Scientist: The target is an IrrE N-terminal-like domain-containing protein: MSVTTELITSLLLWISLNSGYILPEEAPEIIPVSHDALSQMACKEDCPVLGFYPDSKYVNPFIMDGTSKIYLDQRMKPDEDVCATSILLHELVHYVQEENDAFQEISDPKLRYVSEEIEAHQLQSQYLYQRFEKGGAGVKVIFRGSKLTLIC

The starting minibinder is: MTKKEREEIKFFKRFAEIKEKYIKMVIKGEEPDLALANIIIPNELVKKYLNDEPIPKSGEGYEYKFN

Here is the predicted structure of the unmutated complex.
Amino acid sequence: MSVTTELITSLLLWISLNSGYILPEEAPEIIPVSHDALSQMACKEDCPVLGFYPDSKYVNPFIMDGTSKIYLDQRMKPDEDVCATSILLHELVHYVQEENDAFQEISDPKLRYVSEEIEAHQLQSQYLYQRFEKGGAGVKVIFRGSKLTLIC
Amino acid sequence: MTKKEREEIKFFKRFAEIKEKYIKMVIKGEEPDLALANIIIPNELVKKYLNDEPIPKSGEGYEYKFN
């Protein structure tokens, strides 16, 4: 599976226009991986993760090449499926946040992390709404038991 | 006040301002599904932060069907 450069560029531009962040000069590398590999990277256990942006320190502390990477579940089709596109967008928001030093004024790492995630979810929801235009089934919030669910 | 308390106050002030924006959208009937998502999802994330619980990973909570 590959994600087109045109899609990545368009999503980065969309993020810049809808967040006010400066558009990064370069795009991150998108790496399709198995679900098992993705779960081990992101959760260290089996979990329902579909995309993952590690910070630059995650790669290798002794070999710091500075290359930004996003890992996606290889079964996704971001060029064809708007829900998959929105998951790629969520991770691209984290890339743009890092390139813009977002939330670095927050010294507490847990508060910084939740701030980053809130923003990523807000932009992802906005994208889904725009792509599905009013009346679509893009963003719905339901509860399944006590668990909050987004339905695409 | 401690540094952490000052940072949390700044965070909750901004959080309240953003929430008010979306509440106004709900009241006016402007994009209510989007506005509710931007109220409910951040509230759940803040609740997890306050309870020292893990934040959900990307894709968690999606019914994404592969076929």

All structures and binding effects here are computed predictions, not measurements.

Is binding to the target preserved in the F11H/F66E variant?

Colleague: No, predicted binding is greatly reduced. In the binder's first helix, Phe11 rests against target Leu111, Ser115 and Ile118, whereas His11 meets Ile106 instead. In its C-terminal loop, Phe66 covers target Leu50, Arg75 and Met76, but Glu66 only grazes Arg75. The binder also repositions. Polar side chains probably suit these largely hydrophobic patches poorly, though either substitution could dominate the loss.

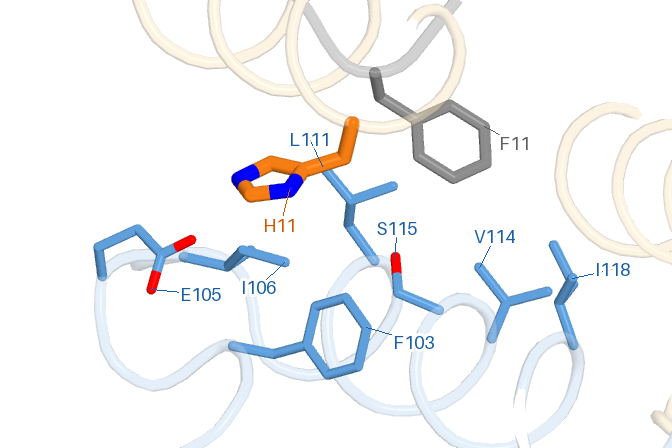
F11H near target Ile106, Leu111 and Ile118, with the old side chain gray, the new one orange and target residues blue. Each close-up shows one of several predicted models, with close polar atoms joined by dashes; the discussion ignores those that don't recur across predictions.

Scientist: Could you help me understand how E31F/L34M affects recognition of the target?

Colleague: Predicted recognition suffers badly. Binder loop residue 31 contacts target Tyr129 either way. In the second helix, however, Leu34 lies against target Ser125 and Tyr129, while Met34 merely brushes Gly135 and Gly136, and the binder settles differently. Branched leucine may fit this surface better, but the pair doesn't isolate that effect.

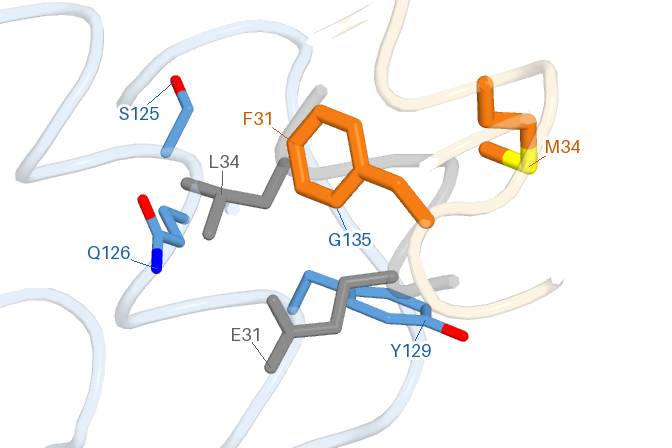
E31F/L34M near target Ser125, Tyr129 and Gly135, with the old binder overlaid on the new pose.

Scientist: Would the binder bind better or worse after S58A?

Colleague: Worse, according to the prediction. Binder loop residue 58 keeps its backbone hydrogen bond with target Leu50, but trades a hydrogen bond to Glu91 for contact with His90. Serine's hydroxyl may suit these polar surroundings better than a bare methyl group. The starting design remains the incumbent.

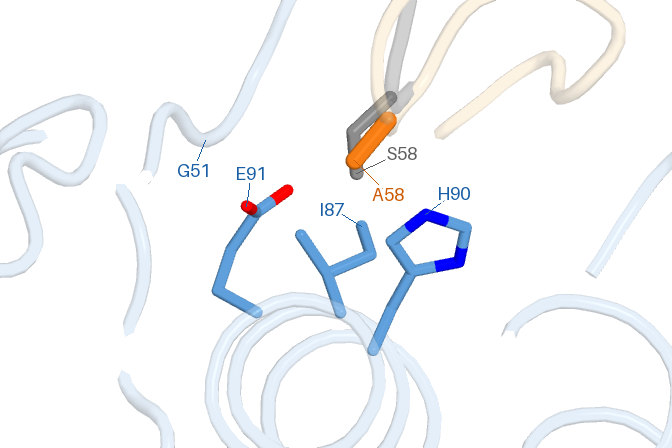
S58A beside target His90 and Glu91.

Scientist: Is binding preserved with P42L?

Colleague: Preserved and improved, in the model. In the binder's second helix, Pro42 contacts target Ile118 and Gln122, while Leu42 keeps only Ile118. Some neighbouring contacts disappear, but the first helix engages further: binder Ile18 meets target Gln122, Tyr22 hydrogen-bonds to target Ser125, and Met25 reaches target Tyr129. Proline lacks the backbone amide hydrogen that helices use, so replacing it may let both helices sit better. This candidate becomes the incumbent.

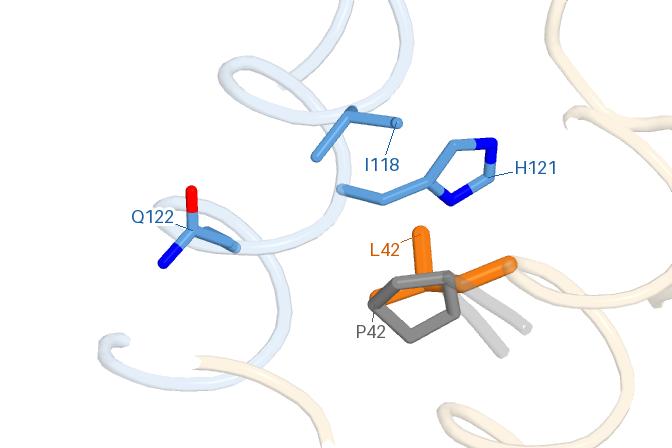
P42L with target Ile118, His121 and Gln122.

Scientist: What does adding N38L/K57R do to recognition?

Colleague: Predicted recognition improves. In the binder's second helix, Asn38 hardly reaches target His121 and Ser125, whereas Leu38 nestles against them. In the binder's loop, Lys57 contacts target Ala42 and Val49 and hydrogen-bonds to Tyr113. Arg57 instead forms salt bridges with target Asp55 and Glu116, hydrogen-bonds to His94 and lies against Tyr58 and Tyr113. Its flat, charged end plausibly suits this acidic, aromatic site. Neither substitution can take sole credit, and both join P42L in the incumbent.

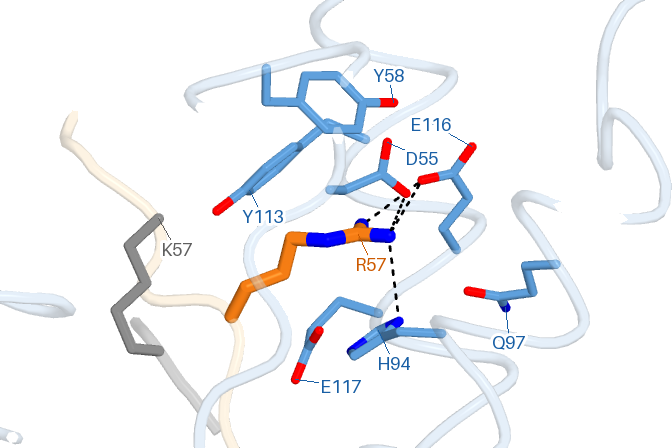
K57R among target Asp55, Tyr58, His94, Tyr113 and Glu116.

Scientist: Would binding be better or worse after F11L/E31Q?

Colleague: Worse, the model suggests. Binder Phe11 spans target Leu111, Val114 and Ile118, but Leu11 retains only Leu111. Binder Gln31 stays against target Tyr129 and hydrogen-bonds to its backbone, yet loses glutamate's contact with Phe132. Reduced coverage at either site could be responsible.

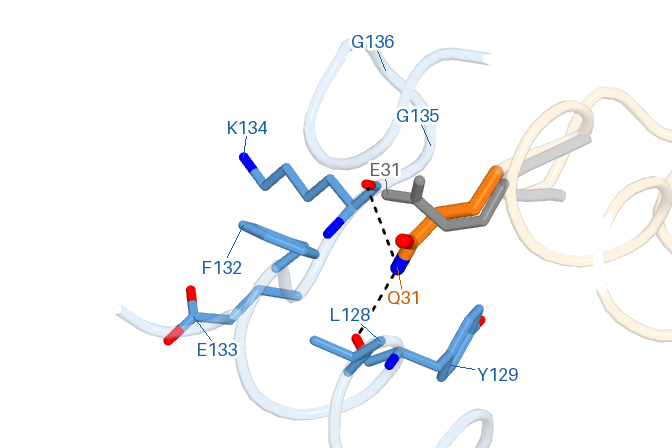
E31Q near target Leu128, Tyr129 and Phe132.

Scientist: Does the E63Y candidate preserve binding?

Colleague: Yes, predicted binding is essentially preserved. Either residue in this binder loop position contacts target Thr149, although Tyr63 lacks the backbone hydrogen bond with target Leu150. The ring finds no new partner, and the incumbent keeps Glu63.

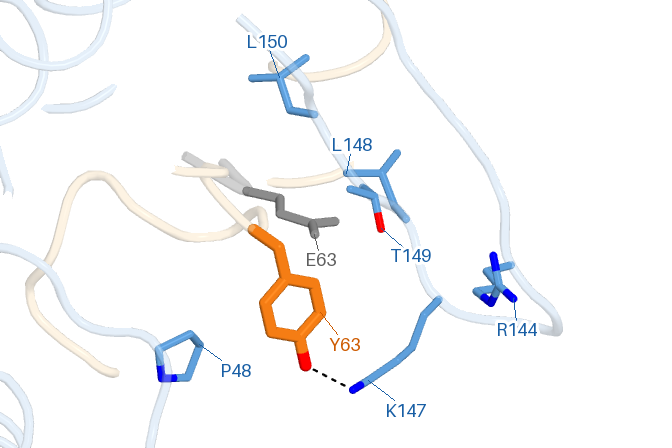
E63Y beside target Arg144, Thr149 and Leu150.

Scientist: I wonder how Y62L affects recognition.

Colleague: It looks essentially the same in the prediction. Binder loop residue Tyr62 lies against target Val139, Leu150 and Cys152, while Leu62 meets Leu148. One hydrophobic arrangement may compensate for the other. Tyr62 stays.

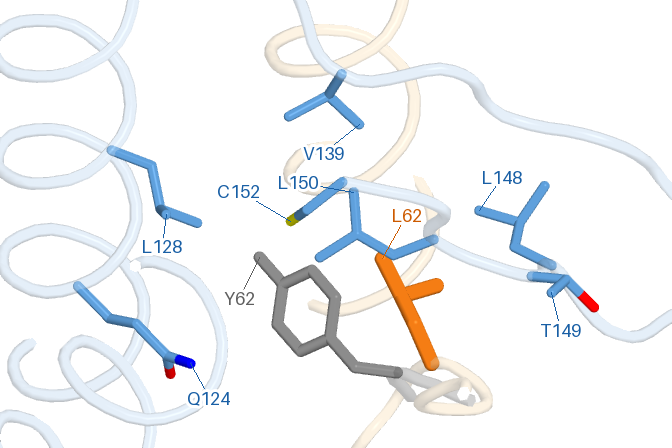
Y62L among target Val139, Leu148, Leu150 and Cys152.

Scientist: Would the binder bind better or worse after F11L alone?

Colleague: Predicted binding is worse. Binder Leu11 keeps target Leu111 and Ile118 but exchanges Val114 for Ser115. Nearby, binder Phe15 loses target Ile118, and binder Glu7 loses its hydrogen bond to the backbone of target Asp108. Given the histidine candidate too, I infer that this position favors a large, nonpolar ring that helps seat the first helix.

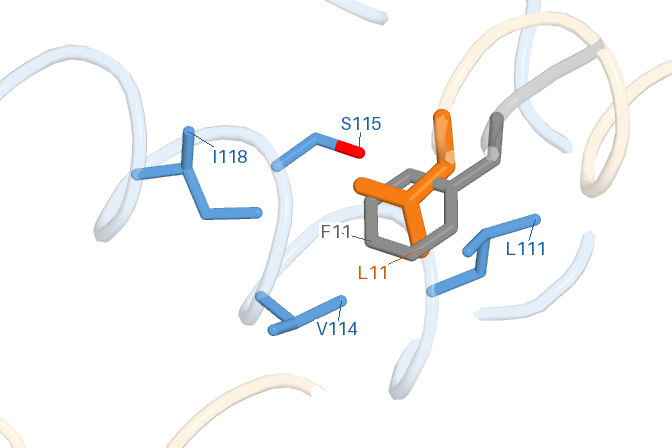
F11L with target Leu111, Val114, Ser115 and Ile118.

Scientist: Is binding preserved in the K3N/P56K variant?

Colleague: Yes, it is expected to be much the same. In the binder's first helix, Asn3 hydrogen-bonds to target Ser107, which Lys3 already touches. In the loop, Pro56 skims target Tyr113 and Glu117, whereas Lys56 contacts target Cys43 and forms a salt bridge with target Glu45. Meanwhile binder Tyr64 loses target Met76 and Ala84, so gains and losses may cancel. Neither substitution is kept.

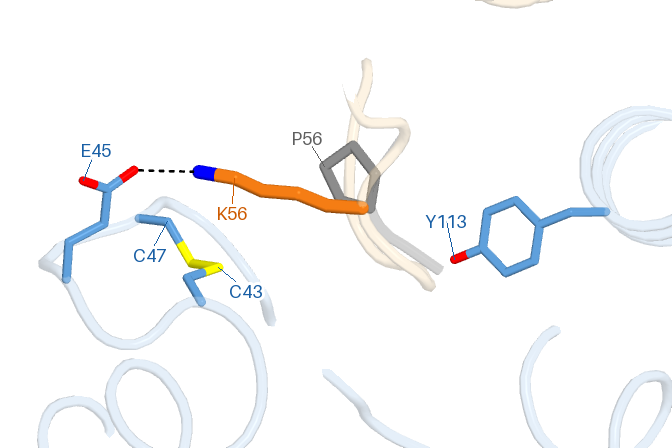
P56K near target Cys43, Glu45 and Tyr113.

Scientist: Could you explain the effect of L38A/S58P on recognition?

Colleague: Modelled recognition suffers. Binder Ala38 loses leucine's contact with target His121 and scarcely reaches Ser125. In the incumbent, Ser58 touches target Val49 and uses its backbone to hydrogen-bond with His90, Glu117 and His121. Pro58 simply leans on target His90. Alanine may be too short, and proline both constrains the loop and removes a backbone donor, so either could contribute.

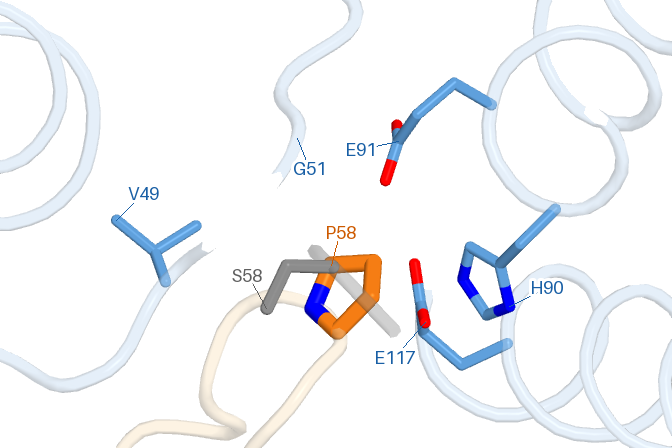
S58P near target Val49, His90, Glu91 and Glu117.

Scientist: Would the binder do better or worse with L34Y/R57H?

Colleague: Worse, by prediction. Binder Tyr34 keeps leucine's contacts with target Leu128, Tyr129 and Val139 but loses Phe132. Binder His57 turns toward target Ala42, Cys43, Val49 and Phe52, giving up arginine's salt bridges. Shorter and mostly neutral, histidine probably serves the acidic site poorly, although its effect can't be separated from that of Tyr34.

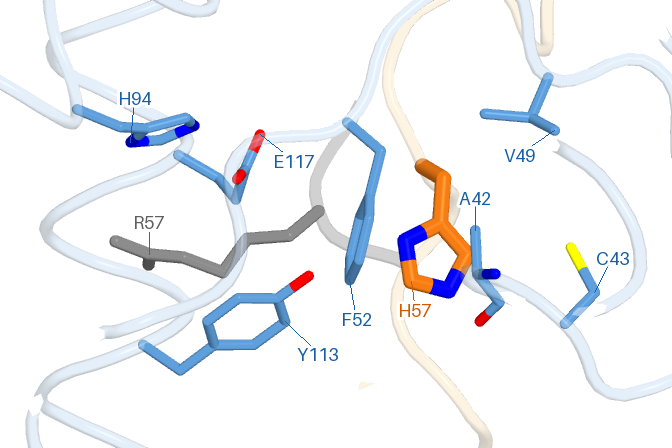
R57H with target Ala42, Cys43, Val49, Phe52 and His94.

Scientist: Does binding hold up with A37L?

Colleague: Yes, computed binding is essentially unchanged. Ala37, in the binder's second helix, touches target Leu150, and leucine adds Val141 and Leu148. The contacts don't explain why this extra hydrophobic coverage brings no benefit. The incumbent keeps alanine.

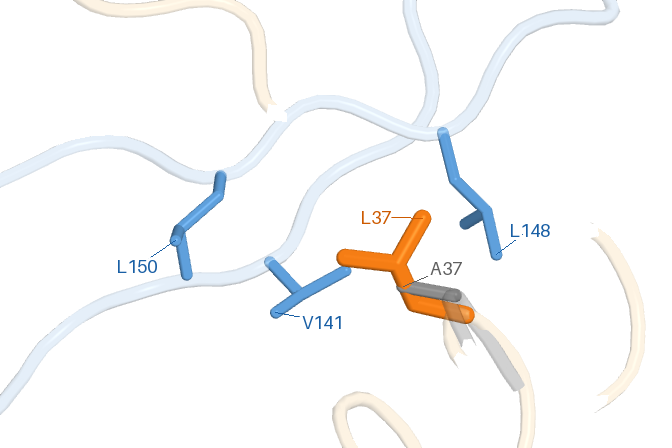
A37L beside target Val141, Leu148 and Leu150.

Scientist: How well does the D33E/I40V candidate recognise the target?

Colleague: About as well as the incumbent, in the model. Both positions are in the binder's second helix. Residue 33 only skirts target Lys140 and Val141 with either acid. Shortening Ile40 trades target Leu148 for a glancing contact with Phe143, but binder Ala37 and Ile41 take up Leu148, perhaps compensating. The pair isn't carried forward.

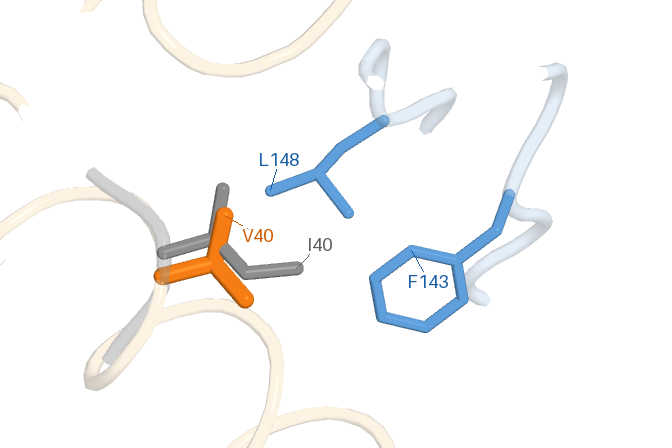
I40V near target Phe143 and Leu148.

Scientist: Would binding be better or worse after F15P?

Colleague: Far worse, the model predicts. Binder residue 15 contacts target Ile118 either way, but proline probably distorts the first helix. Consistent with that, binder Lys3 and Lys4 no longer rest against target Ser107 and Asp108, respectively.

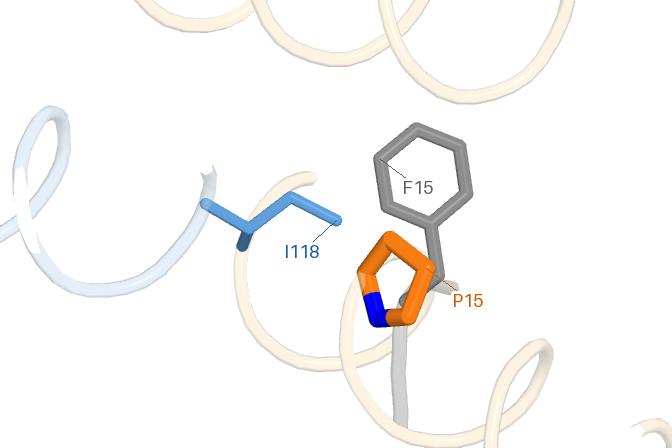
F15P beside target Ile118.

Scientist: Is binding preserved with L45F?

Colleague: No, predicted binding falls sharply. Leu45, in the binder's second helix, contacts target Glu117, and phenylalanine also reaches Ile118 and His121. However, the binder moves, and its first helix loses contacts with target Ser107, Gln122 and Tyr129. The ring may be too bulky here, gaining local contact at the expense of the overall fit. Leu45 stays.

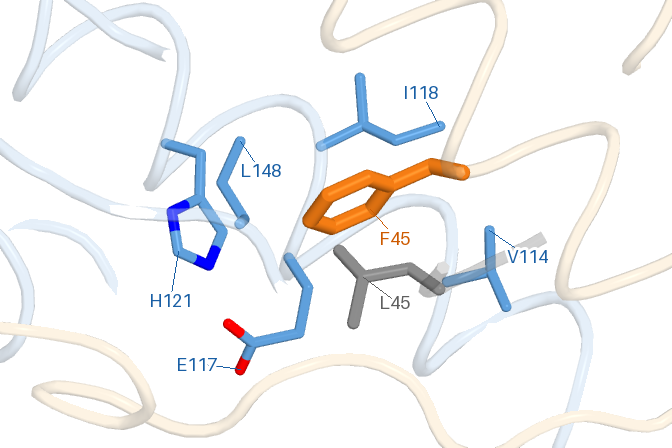
L45F among target Glu117, Ile118 and His121.

Scientist: Which design comes out best overall?

Colleague: The predictions favor the incumbent carrying N38L/P42L/K57R: MTKKEREEIKFFKRFAEIKEKYIKMVIKGEEPDLALALIIILNELVKKYLNDEPIPRSGEGYEYKFN

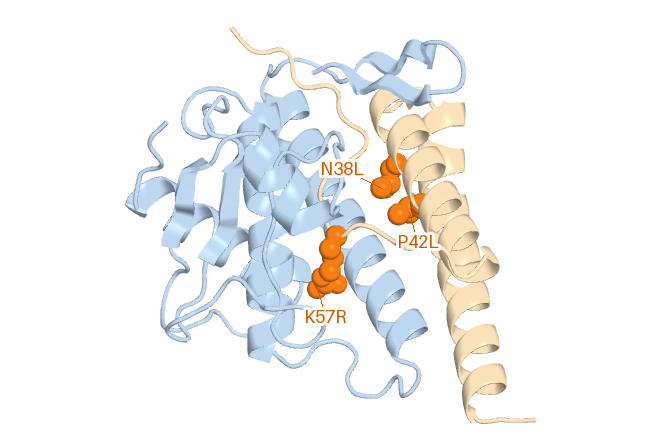
The final complex, with the target pale blue, the binder pale orange and the N38L/P42L/K57R side chains as orange spheres.

Scientist: So what does this target want from a binder?

Colleague: The predictions favor well-fitted hydrophobic side chains along the target's helical surface from Leu111 to Phe132. On the binder, phenylalanine at 11 and leucine at 42 and 45 have support from single substitutions, while leucine at 34 and 38 has support only from pairs.

In the binder's loop, they favor small, polar Ser58 and, again on paired evidence, Arg57 between target Asp55 and Glu116 and Phe66 against target Leu50 and Met76. Binder Glu7 and Asp52 supply polar contacts, and Tyr49 and Tyr64 aromatic ones, though none is varied here.

They disfavor proline at helical positions 15 and 42, a smaller side chain at 11, a bulky ring at 45 and alanine at 58. Positions 3, 33, 37, 40, 56, 62 and 63 tolerate the substitutions tried without gain, so added contacts alone are no assurance of better predicted binding.